The target is a cofilin-like protein from Branchiostoma: MASGIKVTDEVVTAYDEVKQKHKFKYVTFKVSNCDTKIIVEDKVKESTWEEFQASFPKDGARWSVYDFDYKNKEGQDRNKLILVKWCPDTIKIKAKMMHSSSSHALKKTCPGVVIQASDRDELNFDEVRDKILQTSQ

The starting design is a 67-residue minibinder: QSKEELMEEFMVMLSLVLQYLVEFEKAINLPEVKASSQALKDLFKEKEEVTNEFIEYRKEFIKIMNQ

Predicted structure:
Amino acid sequence: MASGIKVTDEVVTAYDEVKQKHKFKYVTFKVSNCDTKIIVEDKVKESTWEEFQASFPKDGARWSVYDFDYKNKEGQDRNKLILVKWCPDTIKIKAKMMHSSSSHALKKTCPGVVIQASDRDELNFDEVRDKILQTSQ
Amino acid sequence: QSKEELMEEFMVMLSLVLQYLVEFEKAINLPEVKASSQALKDLFKEKEEVTNEFIEYRKEFIKIMNQ
Repeated sequence: MASGIKVTDEVVTAYDEVKQKHKFKYVTFKVSNCDTKIIVEDKVKESTWEEFQASFPKDGARWSVYDFDYKNKEGQDRNKLILVKWCPDTIKIKAKMMHSSSSHALKKTCPGVVIQASDRDELNFDEVRDKILQTSQ
Repeated sequence: QSKEELMEEFMVMLSLVLQYLVEFEKAINLPEVKASSQALKDLFKEKEEVTNEFIEYRKEFIKIMNQ
């Protein structure tokens, strides 16, 4: 099978359920067991950032769309969708390649501020907020 | 997505393929692998899959960069 694993319709639906319908705080995607498509792993209605940060496995790659609330430089409440690209350094190189090559199609389907992480420390709340502030008000 | 971000992603992908090829060379030279016809077949099949995935990724990358 060539690169560009297919994004399933359920991923599109889950994205809309976060973005438009506000049904879930976040949704998580993974590559299917047959390595052919991106599927929905979980949909979570309520979560703290710390619970979300802890949800990522040490032994597999994931993507998540998270409804991120923050305060801007003026102290005003703001909200952005973020797309987290979770890819631990310790997984097999083939799995890292599938994750990296599929991310372009997923970014088109699930627009948001992209945050890449290979360990949980890279998902520190203040660091993510600061990255968003560099590109937003 | 900016072209700079796409280039950075390409360089990551290239680095992964190069790392894989280094590990592949090490694996095919292990005595236990050299002695096993099946282990060699499995390794070369995996190499074919990895290189084909990179080739297809590169085609898509070039297509996007030319837009």

The site is a helical surface of the target, where hydrophobic Ile93 and Met97 lie among lysines and serines, together with the nearby N-terminus. The binder faces it with helices 1 and 3. All structures and binding effects here come from computation, not experiment. Each mutant carries swaps in the binder and is compared with the reference, the best design so far.

## Position 54

Phe54, in helix 3, only grazes target Met97. What does Phe54→Arg do?

Result: Predicted binding is reduced, and the model cannot place the mutant reliably. A charge may be unwelcome beside the hydrophobic methionine.

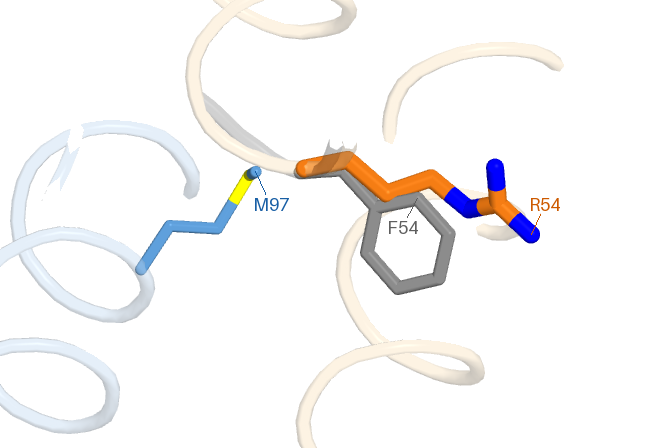
Phe54→Arg overlaid on the reference pose near target Met97, with the old side chain gray, the new orange and the target blue. Each close-up shows one of several predicted models, with close polar atoms joined by dashes; the text follows the consensus of the predictions, so the two can differ.

## Position 64

Ile64, late in helix 3, brushes target His104. How does Ile64→Glu fare?

Result: Predicted affinity increases, and this mutant becomes the reference. Glu64 rests against His104 and hydrogen-bonds to it, which isoleucine's side chain cannot do. That polar partnership probably explains the gain.

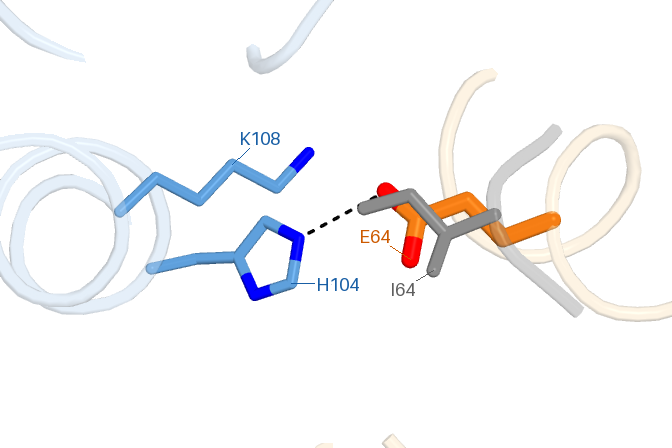
Ile64→Glu with target His104 and Lys108.

## Positions 1 and 16

Gln1, at the binder's tip, hydrogen-bonds to target His104, while Leu16 in helix 1 nestles against target Ile93, Lys96 and Met97. What follows from Gln1→Arg with Leu16→Gln?

Result: The pair is predicted to impair binding severely, and no dependable complex emerges. Lost hydrophobic packing is a plausible cause, but this mutant cannot separate the swaps.

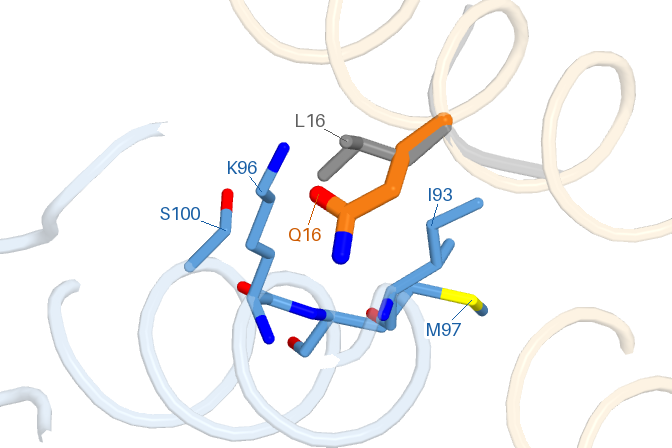
Leu16→Gln overlaid on the reference pose, with target Ile93, Lys96, Met97 and Ser100.

## Position 60

Glu60, in helix 3, lies against target Met1 and Ala2. Does shortening it, Glu60→Asp, matter?

Result: Predicted binding is essentially unchanged, so the reference stays. Asp60 just reaches target Ser3, and binder Glu53 loses a hydrogen bond to target Ser101. The lost contacts apparently contribute little.

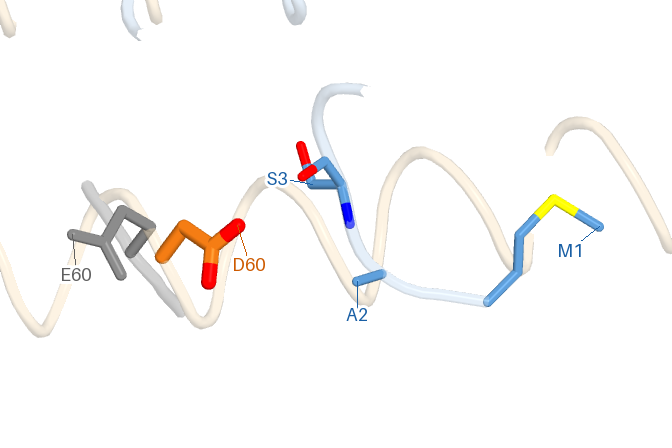
Glu60→Asp with target Met1, Ala2 and Ser3.

## Position 9

Glu9, in helix 1, forms a salt bridge with target Lys107. What happens when Glu9→Gln keeps the size but removes the charge?

Result: By the model, this mutant is far less likely to bind, and its placement is uncertain. The charge pairing seems to supply something a neutral amide cannot.

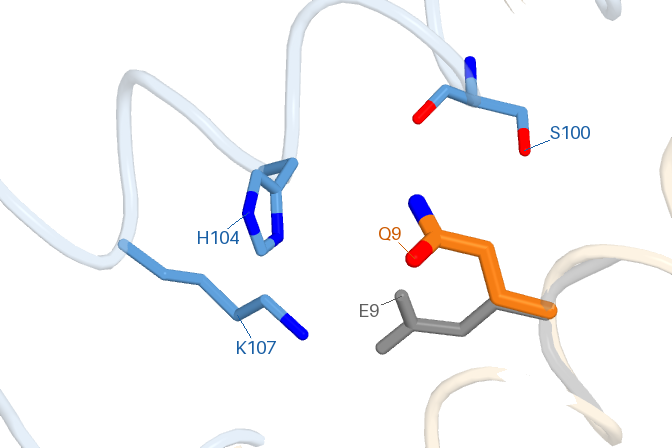
Glu9→Gln overlaid on the reference pose, with target Ser100, His104 and Lys107.

## Position 60 again

The reference still has Glu60 against target Met1 and Ala2. What about an aromatic ring, Glu60→Tyr?

Result: Predicted affinity decreases. Tyr60 contacts target Ala2 and His104, hydrogen-bonding to the histidine, while binder Glu64 loses both its bond and its packing there. The tyrosine appears to displace a more useful partner.

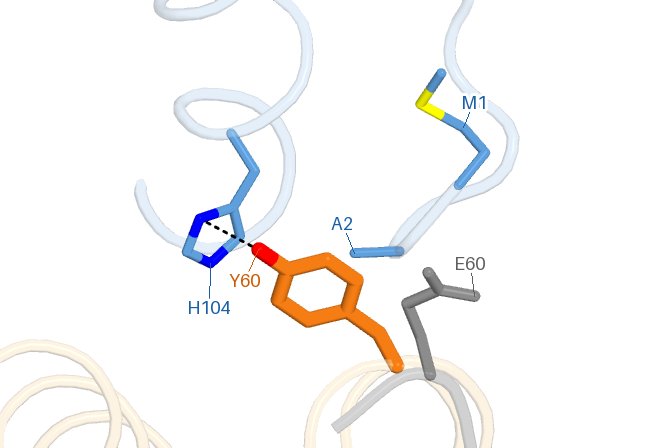
Glu60→Tyr with target Met1, Ala2 and His104.

## Positions 17 and 56

Val17 in helix 1 sits on target Met97, and Glu56 in helix 3 skims target Met1 and Ser3. How do Val17→Phe and Glu56→Asn act together?

Result: They are predicted to improve binding, and both enter the reference. Phe17 keeps the Met97 contact, binder Phe54 now also presses on that methionine, and Asn56 lightly touches Ser3. Fuller packing around Met97 may be the reason, though neither swap can be credited alone.

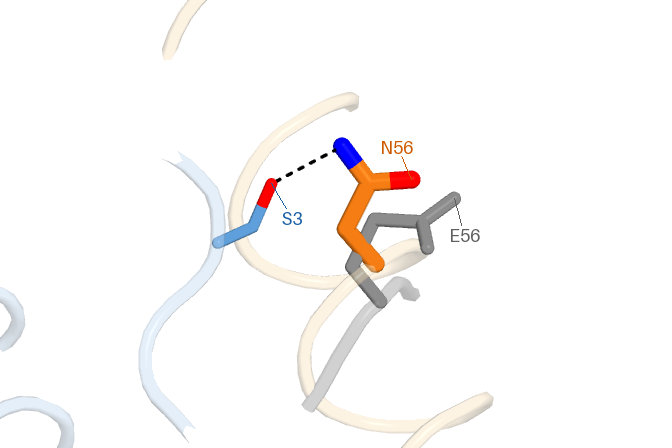
Glu56→Asn with target Ser3.

## Position 16 alone

Leu16 still lies among target Ile93, Lys96 and Met97. What does Leu16→Gln do by itself?

Result: Predicted binding is greatly reduced, with no trustworthy bound arrangement. This swap could thus account for the earlier double mutant's loss. A polar amide probably suits this hydrophobic patch poorly.

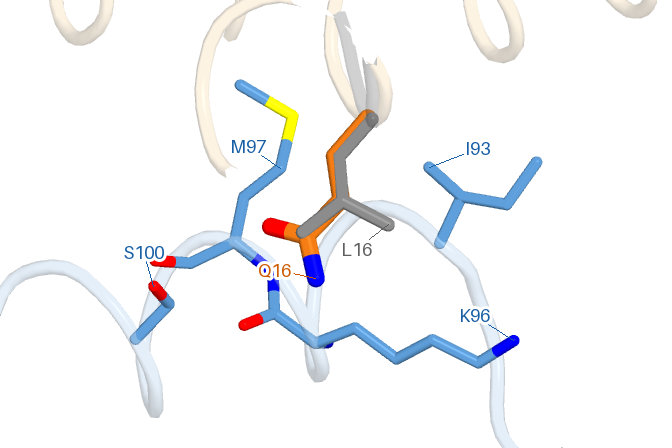
Leu16→Gln superposed on the reference pose, beside target Ile93, Lys96, Met97 and Ser100.

## Position 1

Gln1 offers a hydrogen bond to target His104. Does a shorter polar residue, Gln1→Thr, make a difference?

Result: Predicted affinity stays about level, and the swap is not kept. Thr1 has no lasting target contact, suggesting that a bond from the chain's presumably mobile end is worth little.

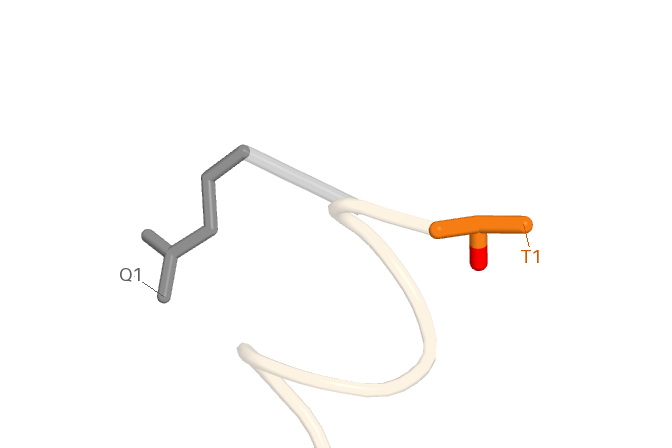
Gln1→Thr, with the old binder overlaid on the new pose and no target residue near enough to draw.

## Position 64 again

Glu64 leans on target His104 and hydrogen-bonds to both it and the backbone of target Met1. What is the effect of Glu64→Gln?

Result: The swap is predicted to impair binding. Gln64 retains only a glancing contact with His104. Since glutamine has similar reach, the carboxylate itself seems to matter.

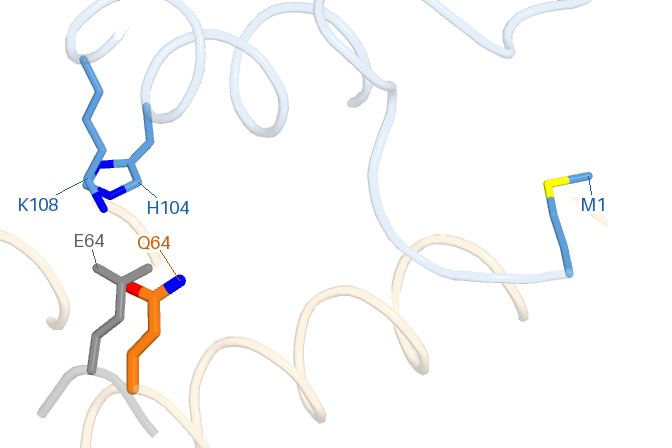
Glu64→Gln with target Met1, His104 and Lys108.

## Position 16 again

Leu16 spans target Ile93, Lys96 and Met97. How does a smaller hydrophobic residue, Leu16→Val, compare?

Result: Predicted affinity decreases sharply, and the model finds no convincing way to seat the binder. Hydrophobicity alone seems insufficient: valine, shorter and branched nearer the backbone, probably cannot reach across the patch.

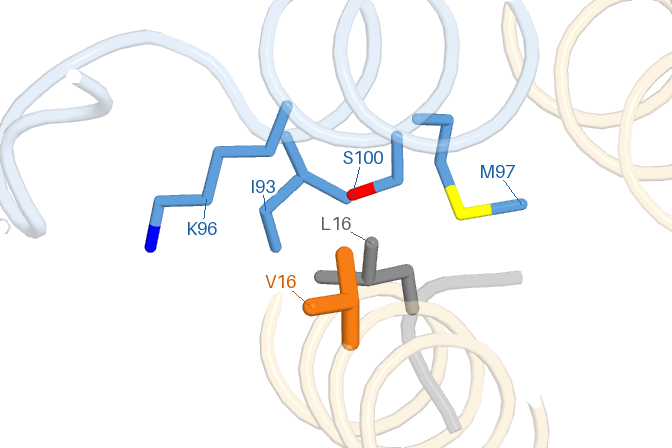
Leu16→Val with target Ile93, Lys96, Met97 and Ser100.

## Positions 16 and 23

Leu16 covers that same patch, while Glu23, farther along helix 1, scarcely meets target Ile93. What comes of Leu16→Phe with Glu23→His?

Result: Predicted binding is reduced. Phe16 contacts target Lys96, Met97 and Ser100 but leaves Ile93, which His23 only grazes. Binder Glu53 gains contact with target Met98, and binder Phe54 loses its packing against Met97. The ring may fit less well than leucine, although the second swap clouds that reading.

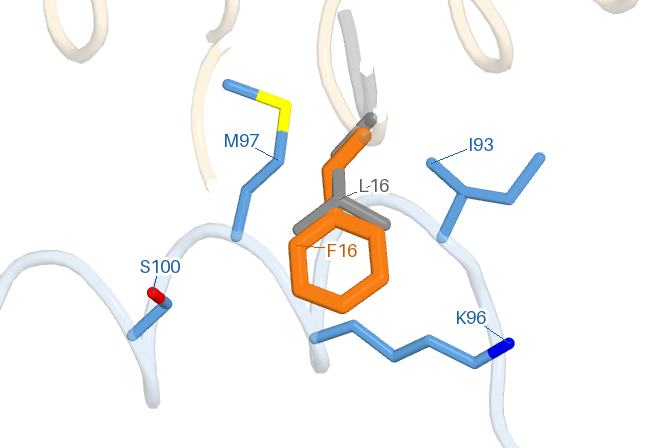
Leu16→Phe with target Ile93, Lys96, Met97 and Ser100.

## Position 53

Glu53, in helix 3, rests against target Ser3. What does Glu53→Ile bring?

Result: This mutant is more likely to bind, by the model, and becomes the reference. Ile53 settles against target Lys94 and Met97, while binder Phe54 gives up its packing there. Isoleucine plausibly suits the methionine and the lysine's hydrocarbon stem well enough to outweigh that loss.

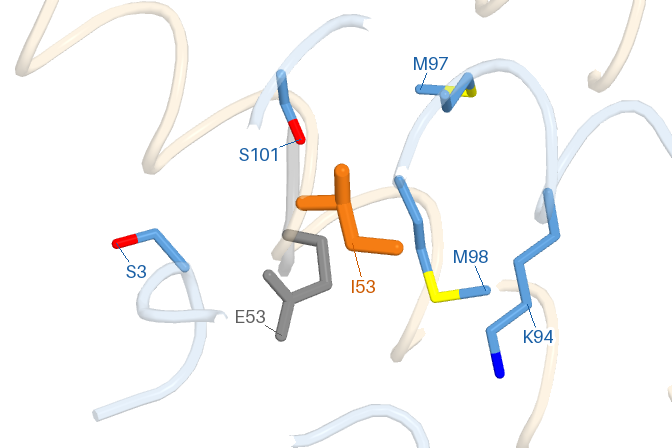
Glu53→Ile with target Ser3, Lys94, Met97, Met98 and Ser101.

## Position 57

Tyr57, in helix 3, lies on target Ser101. Does a smaller ring, Tyr57→His, change anything?

Result: Predicted binding is about the same, and tyrosine stays. His57 keeps the Ser101 contact, and its backbone hydrogen-bonds to that of target Ala2. Either ring seems adequate here.

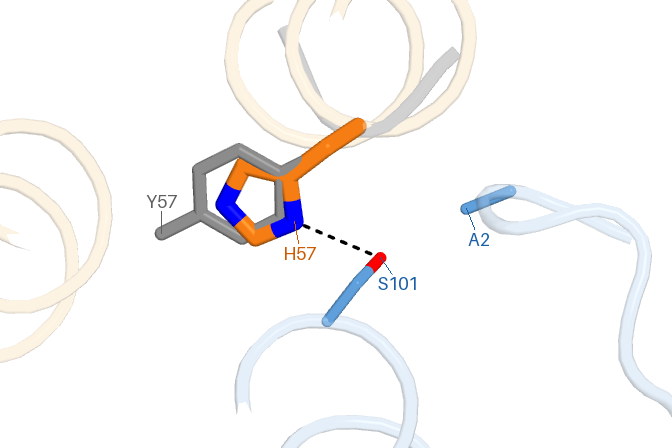
Tyr57→His with target Ala2 and Ser101.

## Position 50

Val50, in helix 3, fits against target Lys94 and Met97. What does one more carbon, Val50→Ile, do?

Result: Predicted affinity decreases. Ile50 touches the same residues, while binder Asn56 loses its packing against target Ser3. Crowding is possible, but the contacts offer no clear explanation.

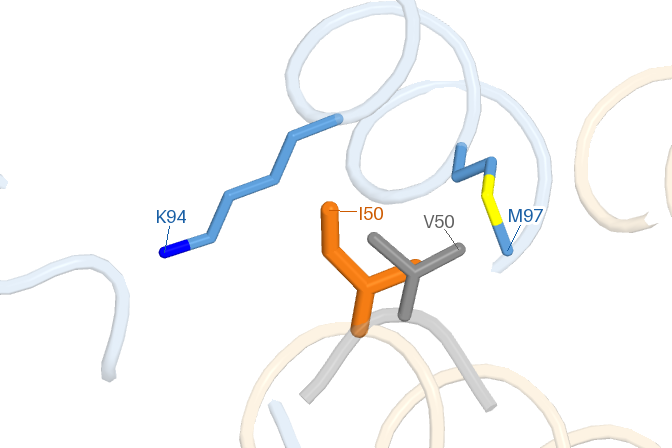
Val50→Ile with target Lys94 and Met97.

## Positions 19 and 33

Gln19 in helix 1 brushes target Ile93, and Val33 in helix 2 has no persistent target contact. How do Gln19→Met and Val33→Ile fare?

Result: Predicted binding hardly moves, and neither swap is kept. Met19 still only brushes Ile93, and Ile33 gains no stable partner, so both positions appear peripheral.

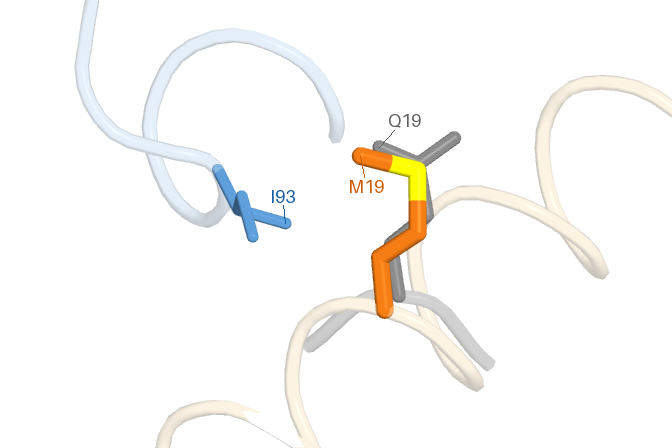
Gln19→Met with target Ile93.

## What the predictions favor

The best design is the Glu53→Ile mutant, which also carries Ile64→Glu, Val17→Phe and Glu56→Asn. It has a confidently modelled interface and is predicted to bind far better than the start.

Its sequence is: QSKEELMEEFMVMLSLFLQYLVEFEKAINLPEVKASSQALKDLFKEKEEVTNIFINYRKEFIKEMNQ

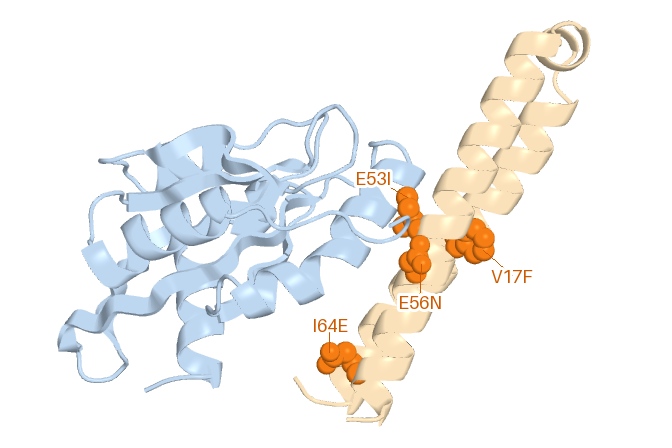
The whole final complex, with the target pale blue, the binder pale orange and side chains that differ from the start as orange spheres.

The predictions favor a hydrophobic center around target Ile93 and Met97. On the binder, that means leucine at 16, valine at 50 and isoleucine at 53. Phe17 joins them, though it is tested only alongside Asn56. Binder Met13 and Tyr20 also cover this surface but are never varied.

Around that center, the model prefers acidic side chains: binder Glu9 for target Lys107, and binder Glu64 for target His104 and, in the final complex, a salt bridge with target Lys108. Binder Glu49 pairs with target Lys94, a contact left untested. Binder positions 1, 19, 33 and 57 tolerate some change.

The swaps to avoid, by these predictions, are those that neutralize Glu9 or Glu64, make position 16 polar or shorter, enlarge Val50, or put arginine at 54. An aromatic ring at 16 is suspect too, and tyrosine at 60 is disfavored, apparently because it competes with Glu64 for target His104.